# Mutating a minibinder against MESH1

The target was guanosine-3',5'-bis(diphosphate) 3'-pyrophosphohydrolase MESH1.

Target sequence: MASLDFLKSLQFAAQKHSKQRRKDPDSTPYVNHLINVSTILAEAGIRDEGVLMAAVLHDVVEDTDTTFVDLEDLFGVDVSSLVRELTDDKTLAKEERKRLQIENAARSTRRARFIKLADKLDNLRDLQINKPRGWTEERREEYFVWAKQVVDNMRGTNAKLEAQLDEIFAKRNLL

Starting binder sequence: MSDSESEEEEEEEEEKEEKKEIKKLIKKIMKKIKKGDEYAKKESKKKSPEYKKKMKRWEKQLLKKIKKILSILSDDYEEEQ

Predicted complex (target, then binder):
Amino acid sequence: MASLDFLKSLQFAAQKHSKQRRKDPDSTPYVNHLINVSTILAEAGIRDEGVLMAAVLHDVVEDTDTTFVDLEDLFGVDVSSLVRELTDDKTLAKEERKRLQIENAARSTRRARFIKLADKLDNLRDLQINKPRGWTEERREEYFVWAKQVVDNMRGTNAKLEAQLDEIFAKRNLL
Amino acid sequence: MSDSESEEEEEEEEEKEEKKEIKKLIKKIMKKIKKGDEYAKKESKKKSPEYKKKMKRWEKQLLKKIKKILSILSDDYEEEQ
């Protein structure tokens, strides 16, 4: 049952991220980002249950003690495979991970690209309104530039998602 | 009772149970999110009614987003042309 499977994935993510907060001034619970990403996808016409589930689960391996084996057991190989495409290698330095996000975007499956675009859109929307704790304005601007580099490697994926991202890039004088 | 009527009653009962389970899961999810928020809420009790109002608005918006996703995953969802 699609609705129940999605809610079970959200319940799991809410549990795993229960103490995690965004770096915005209000310290918004992390699960809000996960729900926003899924909402962006749904509003863009993405009805793929696996994509919507992977969107709420996309950081559980990266940020918690959850393994890909756990995800496969709980949610199946399809969802686990999508989350694997969305998970950075935390053994690498931060700058190497950022470079690989640009490179890997071009090699991502279309389904993973939906989630990557929606993830960037939610993060950039927040960044327009809020300056994360401890960030300089220079770091904030560098994030917009880097995010555009990632998005540019996924062009032709979904017109609605790309148009919304381009509205932000235009405001930042990056088009 | 005809086989047709019996099947319709079984389908209605199954839909009723599914909606009941969905409501139960949403309630558990919102409860978990609110408990994770109790740490900040404890601090916000020392703060303005404006902060409390903001947090209630946030919770309402979150629930609306969850319901929208469930609507799209429903078999009754139809795309606009």
């Amino acid at each position: 049952m699609a609705s129940l499977d999605f809610l079970k994935s959200l319940q799991f993510a809410a549990q795993k991220h229960s103490k995690q907060r965004r770096k915005d001034p209000d310290s918004t619970p992390y699960v809000n980002h996960l729900i926003n990403v899924s909402t962006i996808l749904a509003e863009a016409g993405i009805r793929d249950e696996g994509v919507l589930m992977a969107a709420v689960l996309h950081d559980v391996v990266e940020d918690t003690d959850t393994t890909f084996v756990d995800l496969e057991d709980l949610f199946g190989v399809d969802v686990s495979s999508l989350v694997r495409e969305l998970t950075d290698d935390k053994t690498l330095a931060k700058e190497e991970r950022k470079r690989l996000q640009i490179e890997n975007a071009a090699r991502s499956t279309r389904r993973a690209r939906f989630i990557k675009l929606a993830d960037k859109l939610d993060n950039l929307r927040d960044l327009q309104i809020n300056k994360p704790r401890g960030w300089t304005e220079e770091r904030r601007e560098e994030y917009f530039v880097w995010a555009k580099q990632v998005v540019d490697n996924m062009r032709g994926t979904n017109a609605k998602l790309e148009a919304q991202l381009d509205e932000i890039f235009a405001k930042r004088n990056l088009l | 009772m005809s086989d047709s009527e019996s099947e319709e009653e079984e389908e209605e009962e199954e839909e009723k149970e599914e909606k009941k389970e969905i409501k139960k899961l949403i309630k558990k999810i919102m409860k978990k999110i609110k408990k994770g928020d109790e740490y900040a809420k404890k601090e916000s009790k020392k703060k303005s009614p404006e902060y409390k109002k903001k947090m209630k608005r946030w919770e309402k918006q979150l629930l609306k987003k969850i319901k929208k996703i469930l609507s799209i995953l429903s078999d009754d969802y139809e795309e606009e042309q």

All structures and effects on binding below are computed predictions, plausible but never measured.

1. The first mutation, Lys45→Gly, removed a binder loop side chain that had no lasting contact with the target. Where it was made, the binder's predicted affinity climbed. Glycine made no lasting contact either, so the contacts did not explain the gain, though its flexibility may have suited the loop. This variant became the running best.

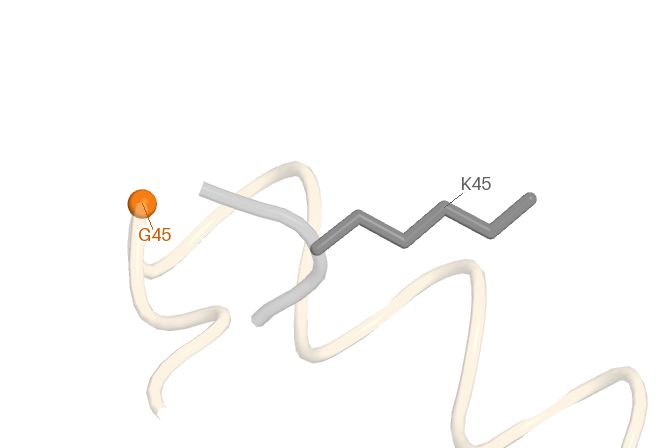
Lys45→Gly, with the old binder overlaid on the new pose, the old side chain gray and the new residue orange; target residues, blue in close-ups, are too distant to appear. Only one of the repeated predictions is pictured each time, with dashes for its possible hydrogen bonds; a bond that most other predictions lack is treated as absent in the text.

2. Ile22→Leu altered a residue in the binder's first helix that lay against the target's Ser3, Leu4 and Leu7. All told, the variant was predicted to bind more weakly than the running best. Leucine kept those partners and added the target's Met1, so lost contact was not the cause; perhaps isoleucine's shape fitted better. Ile22 stayed.

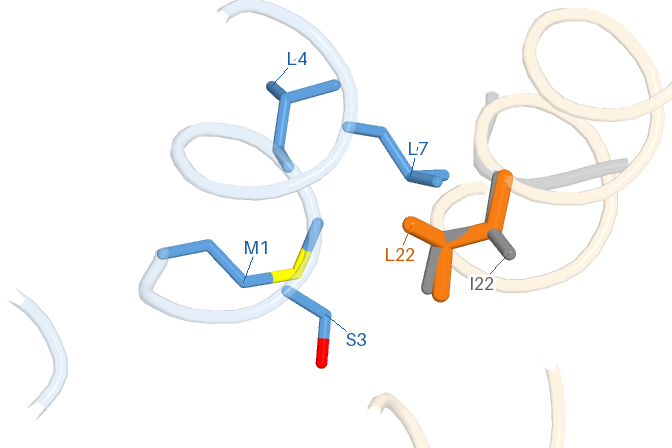
Ile22→Leu beside the target's Met1, Ser3, Leu4 and Leu7.

3. Asp75→Glu lengthened an acidic residue in the binder's tail that had no stable target partner. The prediction: no change in binding. Glutamate only grazed the target's Arg47, presumably too lightly to matter, and was not kept.

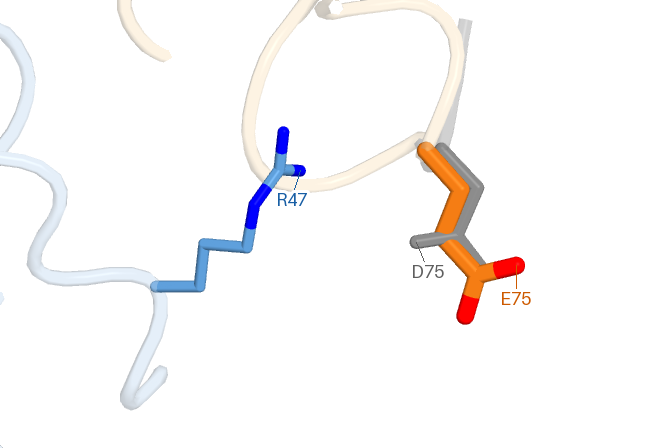
Asp75→Glu with the target's Arg47.

4. Asp37→Thr replaced a first-helix residue that brushed the target's Arg21 and Pro29. The variant probably bound better, according to the prediction. Threonine itself only skimmed Pro29, but the binder's Lys46 and Tyr51 gained hydrogen bonds to the target backbone at Pro25 and Asp26, respectively. The benefit may thus have been indirect, from better seating against this target loop. Thr37 joined Gly45 in the running best.

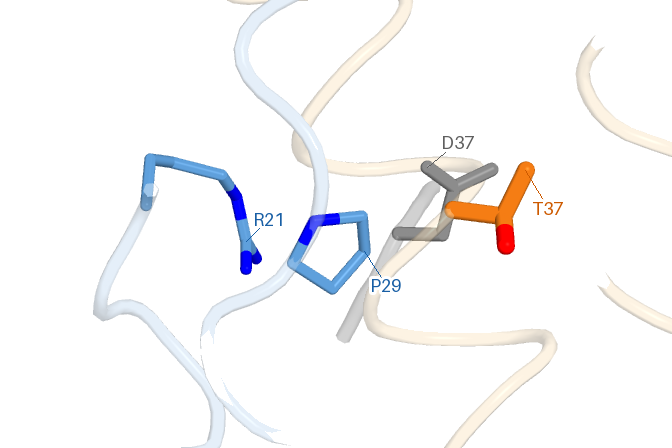
Asp37→Thr near the target's Arg21 and Pro29.

5. Trp58→Lys, in the binder's second helix, removed an aromatic ring that rested on the target's Asp26 and Thr28. The change increased the binder's computed affinity. Lysine gave up Thr28 but formed a salt bridge with Asp26, suggesting that this acidic loop was better served by a positive charge than by a bulky ring. Lys58 was carried forward.

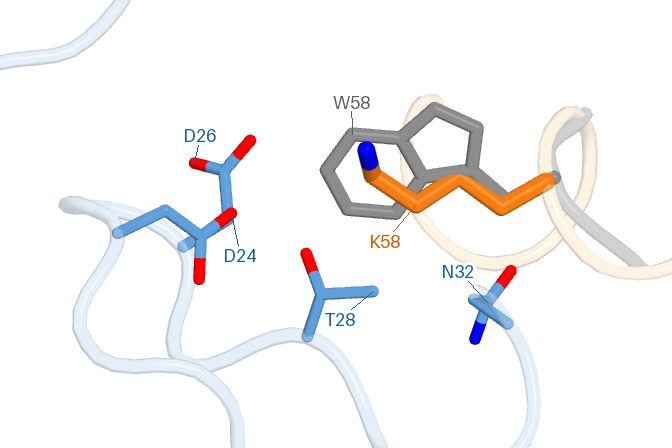
Trp58→Lys with the target's Asp24, Asp26, Thr28 and Asn32.

6. The next change was Ala40→Leu, at a first-helix position touching the target's Arg21. The predicted outcome for binding was no change. Leucine spread across the target's Lys19, Gln20, Arg21 and Pro29, but the binder's Lys58 lost its salt bridge and its Met55 lost touch with Pro29. Gains and losses may have cancelled, and Ala40 remained.

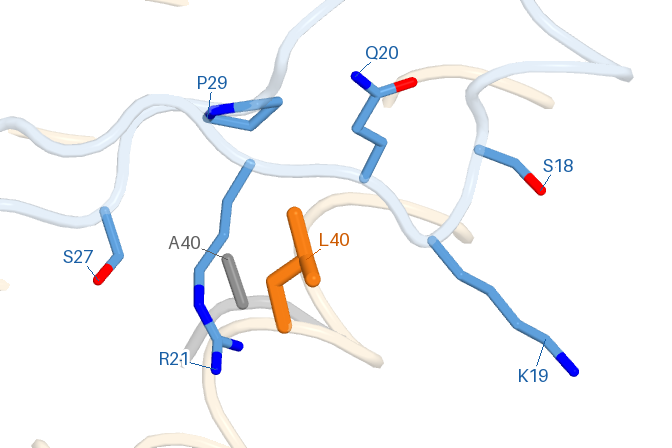
Ala40→Leu among target residues including Lys19, Gln20, Arg21 and Pro29.

7. Leu62→Arg put a charge where the second helix met the target's Asn32 and Ile35. With this mutation, modelled affinity fell. Arginine hydrogen-bonded to Asn32 and still reached Ile35, but the binder's Tyr51 and Ala40 parted from the target's Asp26 and Arg21, respectively. The longer side chain may have unsettled the hold on that loop, outweighing its new bond. Leu62 was retained.

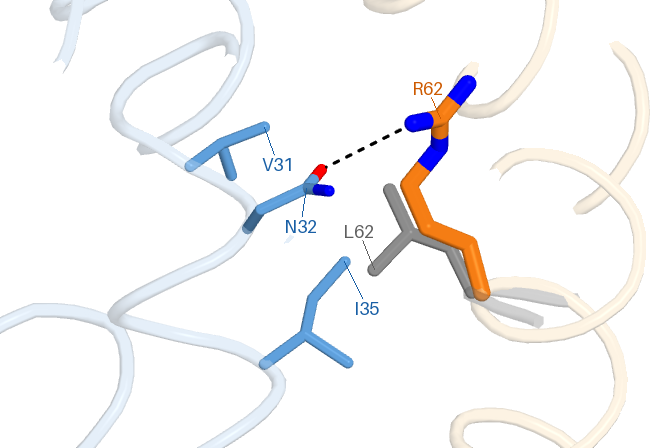
Leu62→Arg beside the target's Val31, Asn32 and Ile35.

8. Lys65→Thr shortened a second-helix residue that ran along the target's Ile35 and Thr39 and hydrogen-bonded to its Asn36. Overall, the variant was predicted to bind far more weakly. Threonine kept Ile35 and Thr39 but lost the bond, probably for lack of reach. Farther along, the binder's Ile72 lost a backbone hydrogen bond to the target's Arg47, and the binder's Leu73 left the target's Ala2, hinting at a wider disturbance. The mutation was discarded.

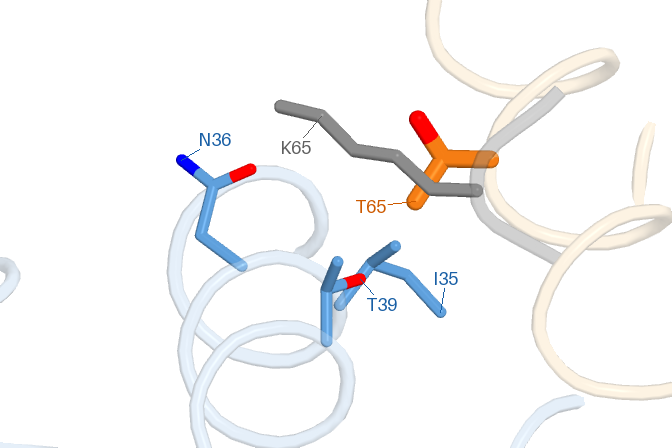
Lys65→Thr with the target's Ile35, Asn36 and Thr39.

9. Ile26→Ala trimmed a first-helix side chain that leaned on the target's Leu7. The computed result: essentially unchanged binding. Alanine scarcely reached Leu7, but the binder's Ile22, Leu25, Ile29 and Leu70 also surrounded that residue and may have covered it well enough. The running best kept Ile26.

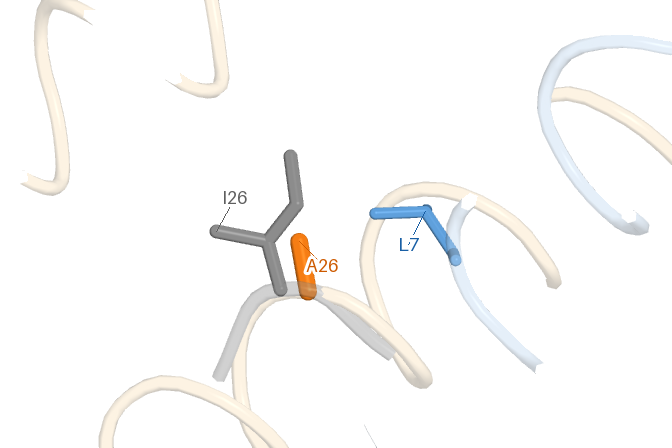
Ile26→Ala next to the target's Leu7.

10. Glu18→Leu replaced a first-helix residue that hydrogen-bonded to the backbone of the target's Met1 and touched its Leu4. The variant was expected to bind about equally. Leucine kept Leu4 but could not form the bond, while the binder's Leu25 picked up the target's Lys8 and Gln11. A hydrogen bond at the end of the target chain was perhaps worth little. Glu18 stayed.

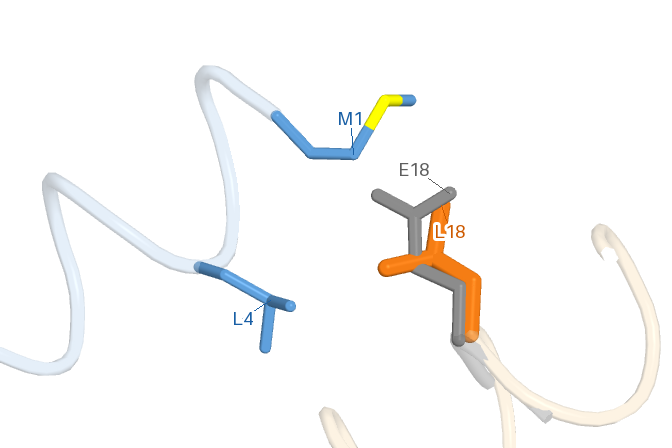
Glu18→Leu with the target's Met1 and Leu4.

11. Glu79→Asp shortened a tail residue with no persistent target contact. This step did not appreciably alter the binder's predicted affinity. Aspartate carried the same charge and likewise found no partner, which probably explains the result. It was not adopted.

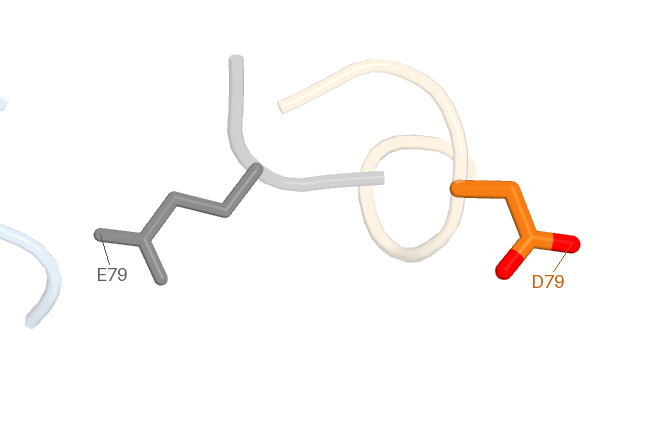
Glu79→Asp, with the old binder overlaid on the new pose and no target residue near enough to draw.

12. Leu73→Phe was made near the end of the second helix, where leucine nestled among the target's Ala2, Phe6, Glu49 and Leu52. The modelled outcome for binding was no change. The ring preserved those contacts and added the target's Ser3, so the site apparently had room for extra bulk without rewarding it. Leu73 remained.

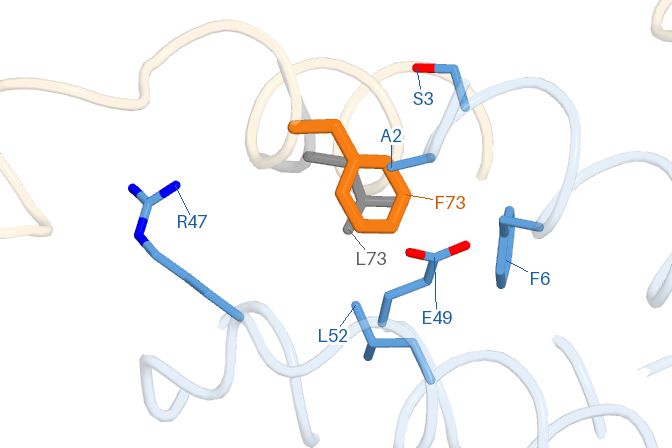
Leu73→Phe amid the target's Ala2, Ser3, Phe6, Arg47, Glu49 and Leu52.

13. Glu21→Asp shortened a first-helix side chain lying against the target's Leu4. Where this mutation was made, predicted affinity was preserved. Aspartate still reached Leu4, suggesting that the extra length was unnecessary. The running best was left as it was.

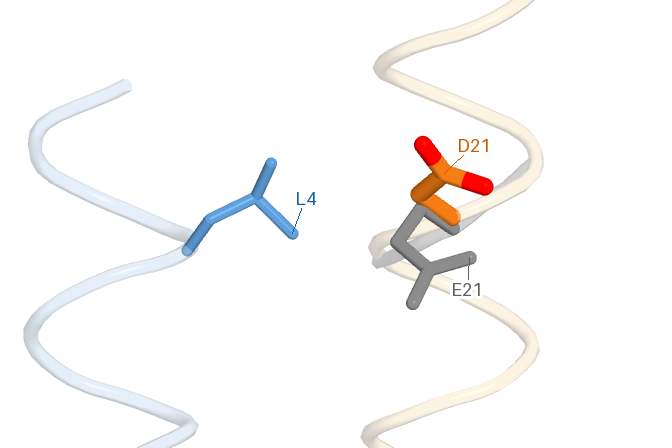
Glu21→Asp beside the target's Leu4.

14. Leu70→His brought a polar ring to a second-helix position that contacted the target's Ser3 and Leu7. On balance, the variant was computed to bind no differently. Histidine lost Leu7 but hydrogen-bonded to Ser3, and other contacts came and went elsewhere, apparently an even trade. Leu70 was kept.

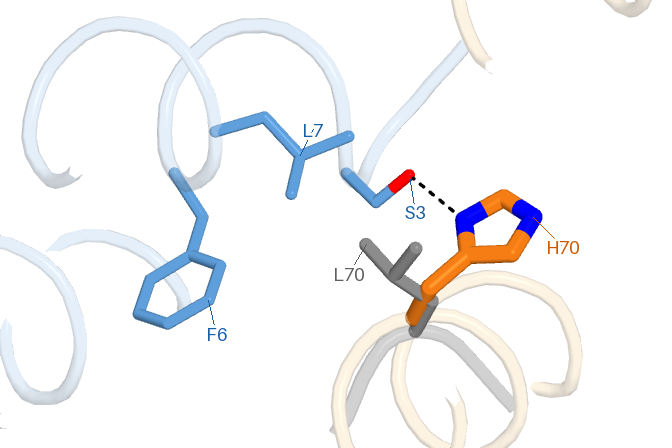
Leu70→His with the target's Ser3, Phe6 and Leu7.

15. Glu18→Ile returned to the binder glutamate that bonded to the target's Met1 backbone and touched its Leu4. The prediction: a comparable binder. Isoleucine lay against both residues without a hydrogen bond, supporting the inference from step 10 that the bond was dispensable. It was not carried forward.

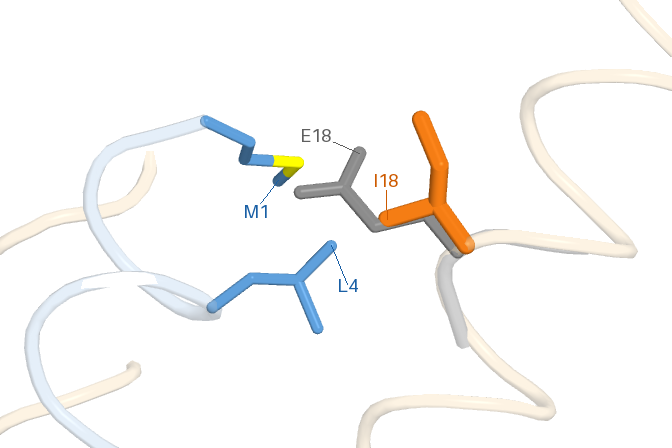
Glu18→Ile near the target's Met1 and Leu4.

16. Asp75→Pro removed the tail aspartate, which in the current running best formed a salt bridge with the target's Arg47. As modelled, the variant probably bound about as well. Proline had no stable target contact, so this peripheral bridge, absent at step 3, seemed to contribute little. Asp75 stayed.

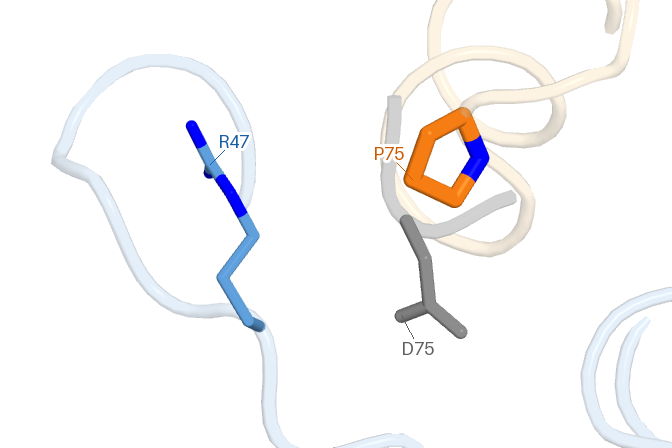
Asp75→Pro with the target's Arg47.

17. Leu73→Glu placed an acid where the binder's leucine met the target's Ala2, Phe6, Glu49 and Leu52. The change left predicted affinity about the same. Glutamate retained only Leu52, so the contacts did not account for this tolerance. Together with step 12, it suggested that the position mattered less than its snug fit implied. The mutation was not kept.

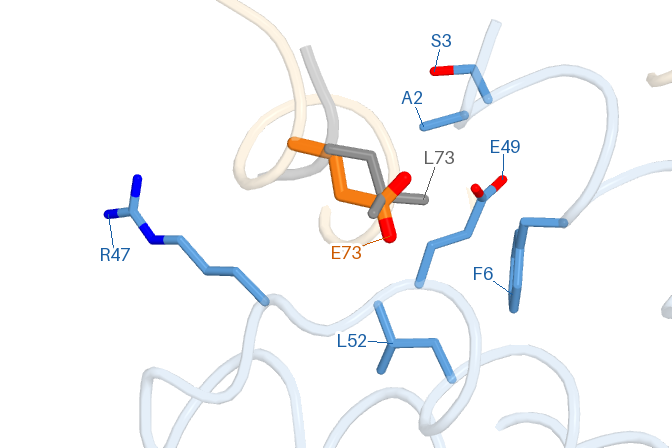
Leu73→Glu amid the target's Ala2, Ser3, Phe6, Arg47, Glu49 and Leu52.

The best design overall combined Lys45→Gly, Asp37→Thr and Trp58→Lys. It was predicted to bind far better than the starting binder, with a confidently modelled interface.

Final binder sequence: MSDSESEEEEEEEEEKEEKKEIKKLIKKIMKKIKKGTEYAKKESGKKSPEYKKKMKRKEKQLLKKIKKILSILSDDYEEEQ

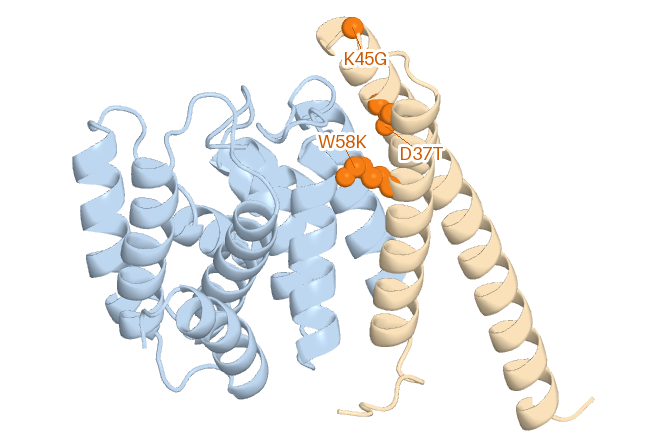
The whole final complex, with the target pale blue, the binder pale orange and the mutated residues Thr37, Gly45 and Lys58 as orange spheres.

Against MESH1, the predictions favored a binder that laid a nonpolar face on the target's helices. The binder's Ile22, Leu25, Ile26, Ile29 and Leu70 gathered around the target's Leu7, while the binder's Leu62, Ile66 and Ile69 together covered the target's Phe6, Leu10 and Ile35. Beside that face, the clearest preference was for lysine at binder position 65, long enough to hydrogen-bond to the target's Asn36.

At the target loop around Asp26, the predictions favored positive charge and hydrogen bonds: lysine at binder position 58, alongside the binder's Lys54, Lys46 and Tyr51. Threonine at binder position 37 and glycine at 45 also helped, apparently indirectly. Binder positions 18, 21, 26, 40, 70, 73, 75 and 79 accepted the substitutions tried, one at a time, without predicted gain. The mutations to avoid, by these predictions, were leucine at 22, arginine at 62 and, above all, the short threonine at 65.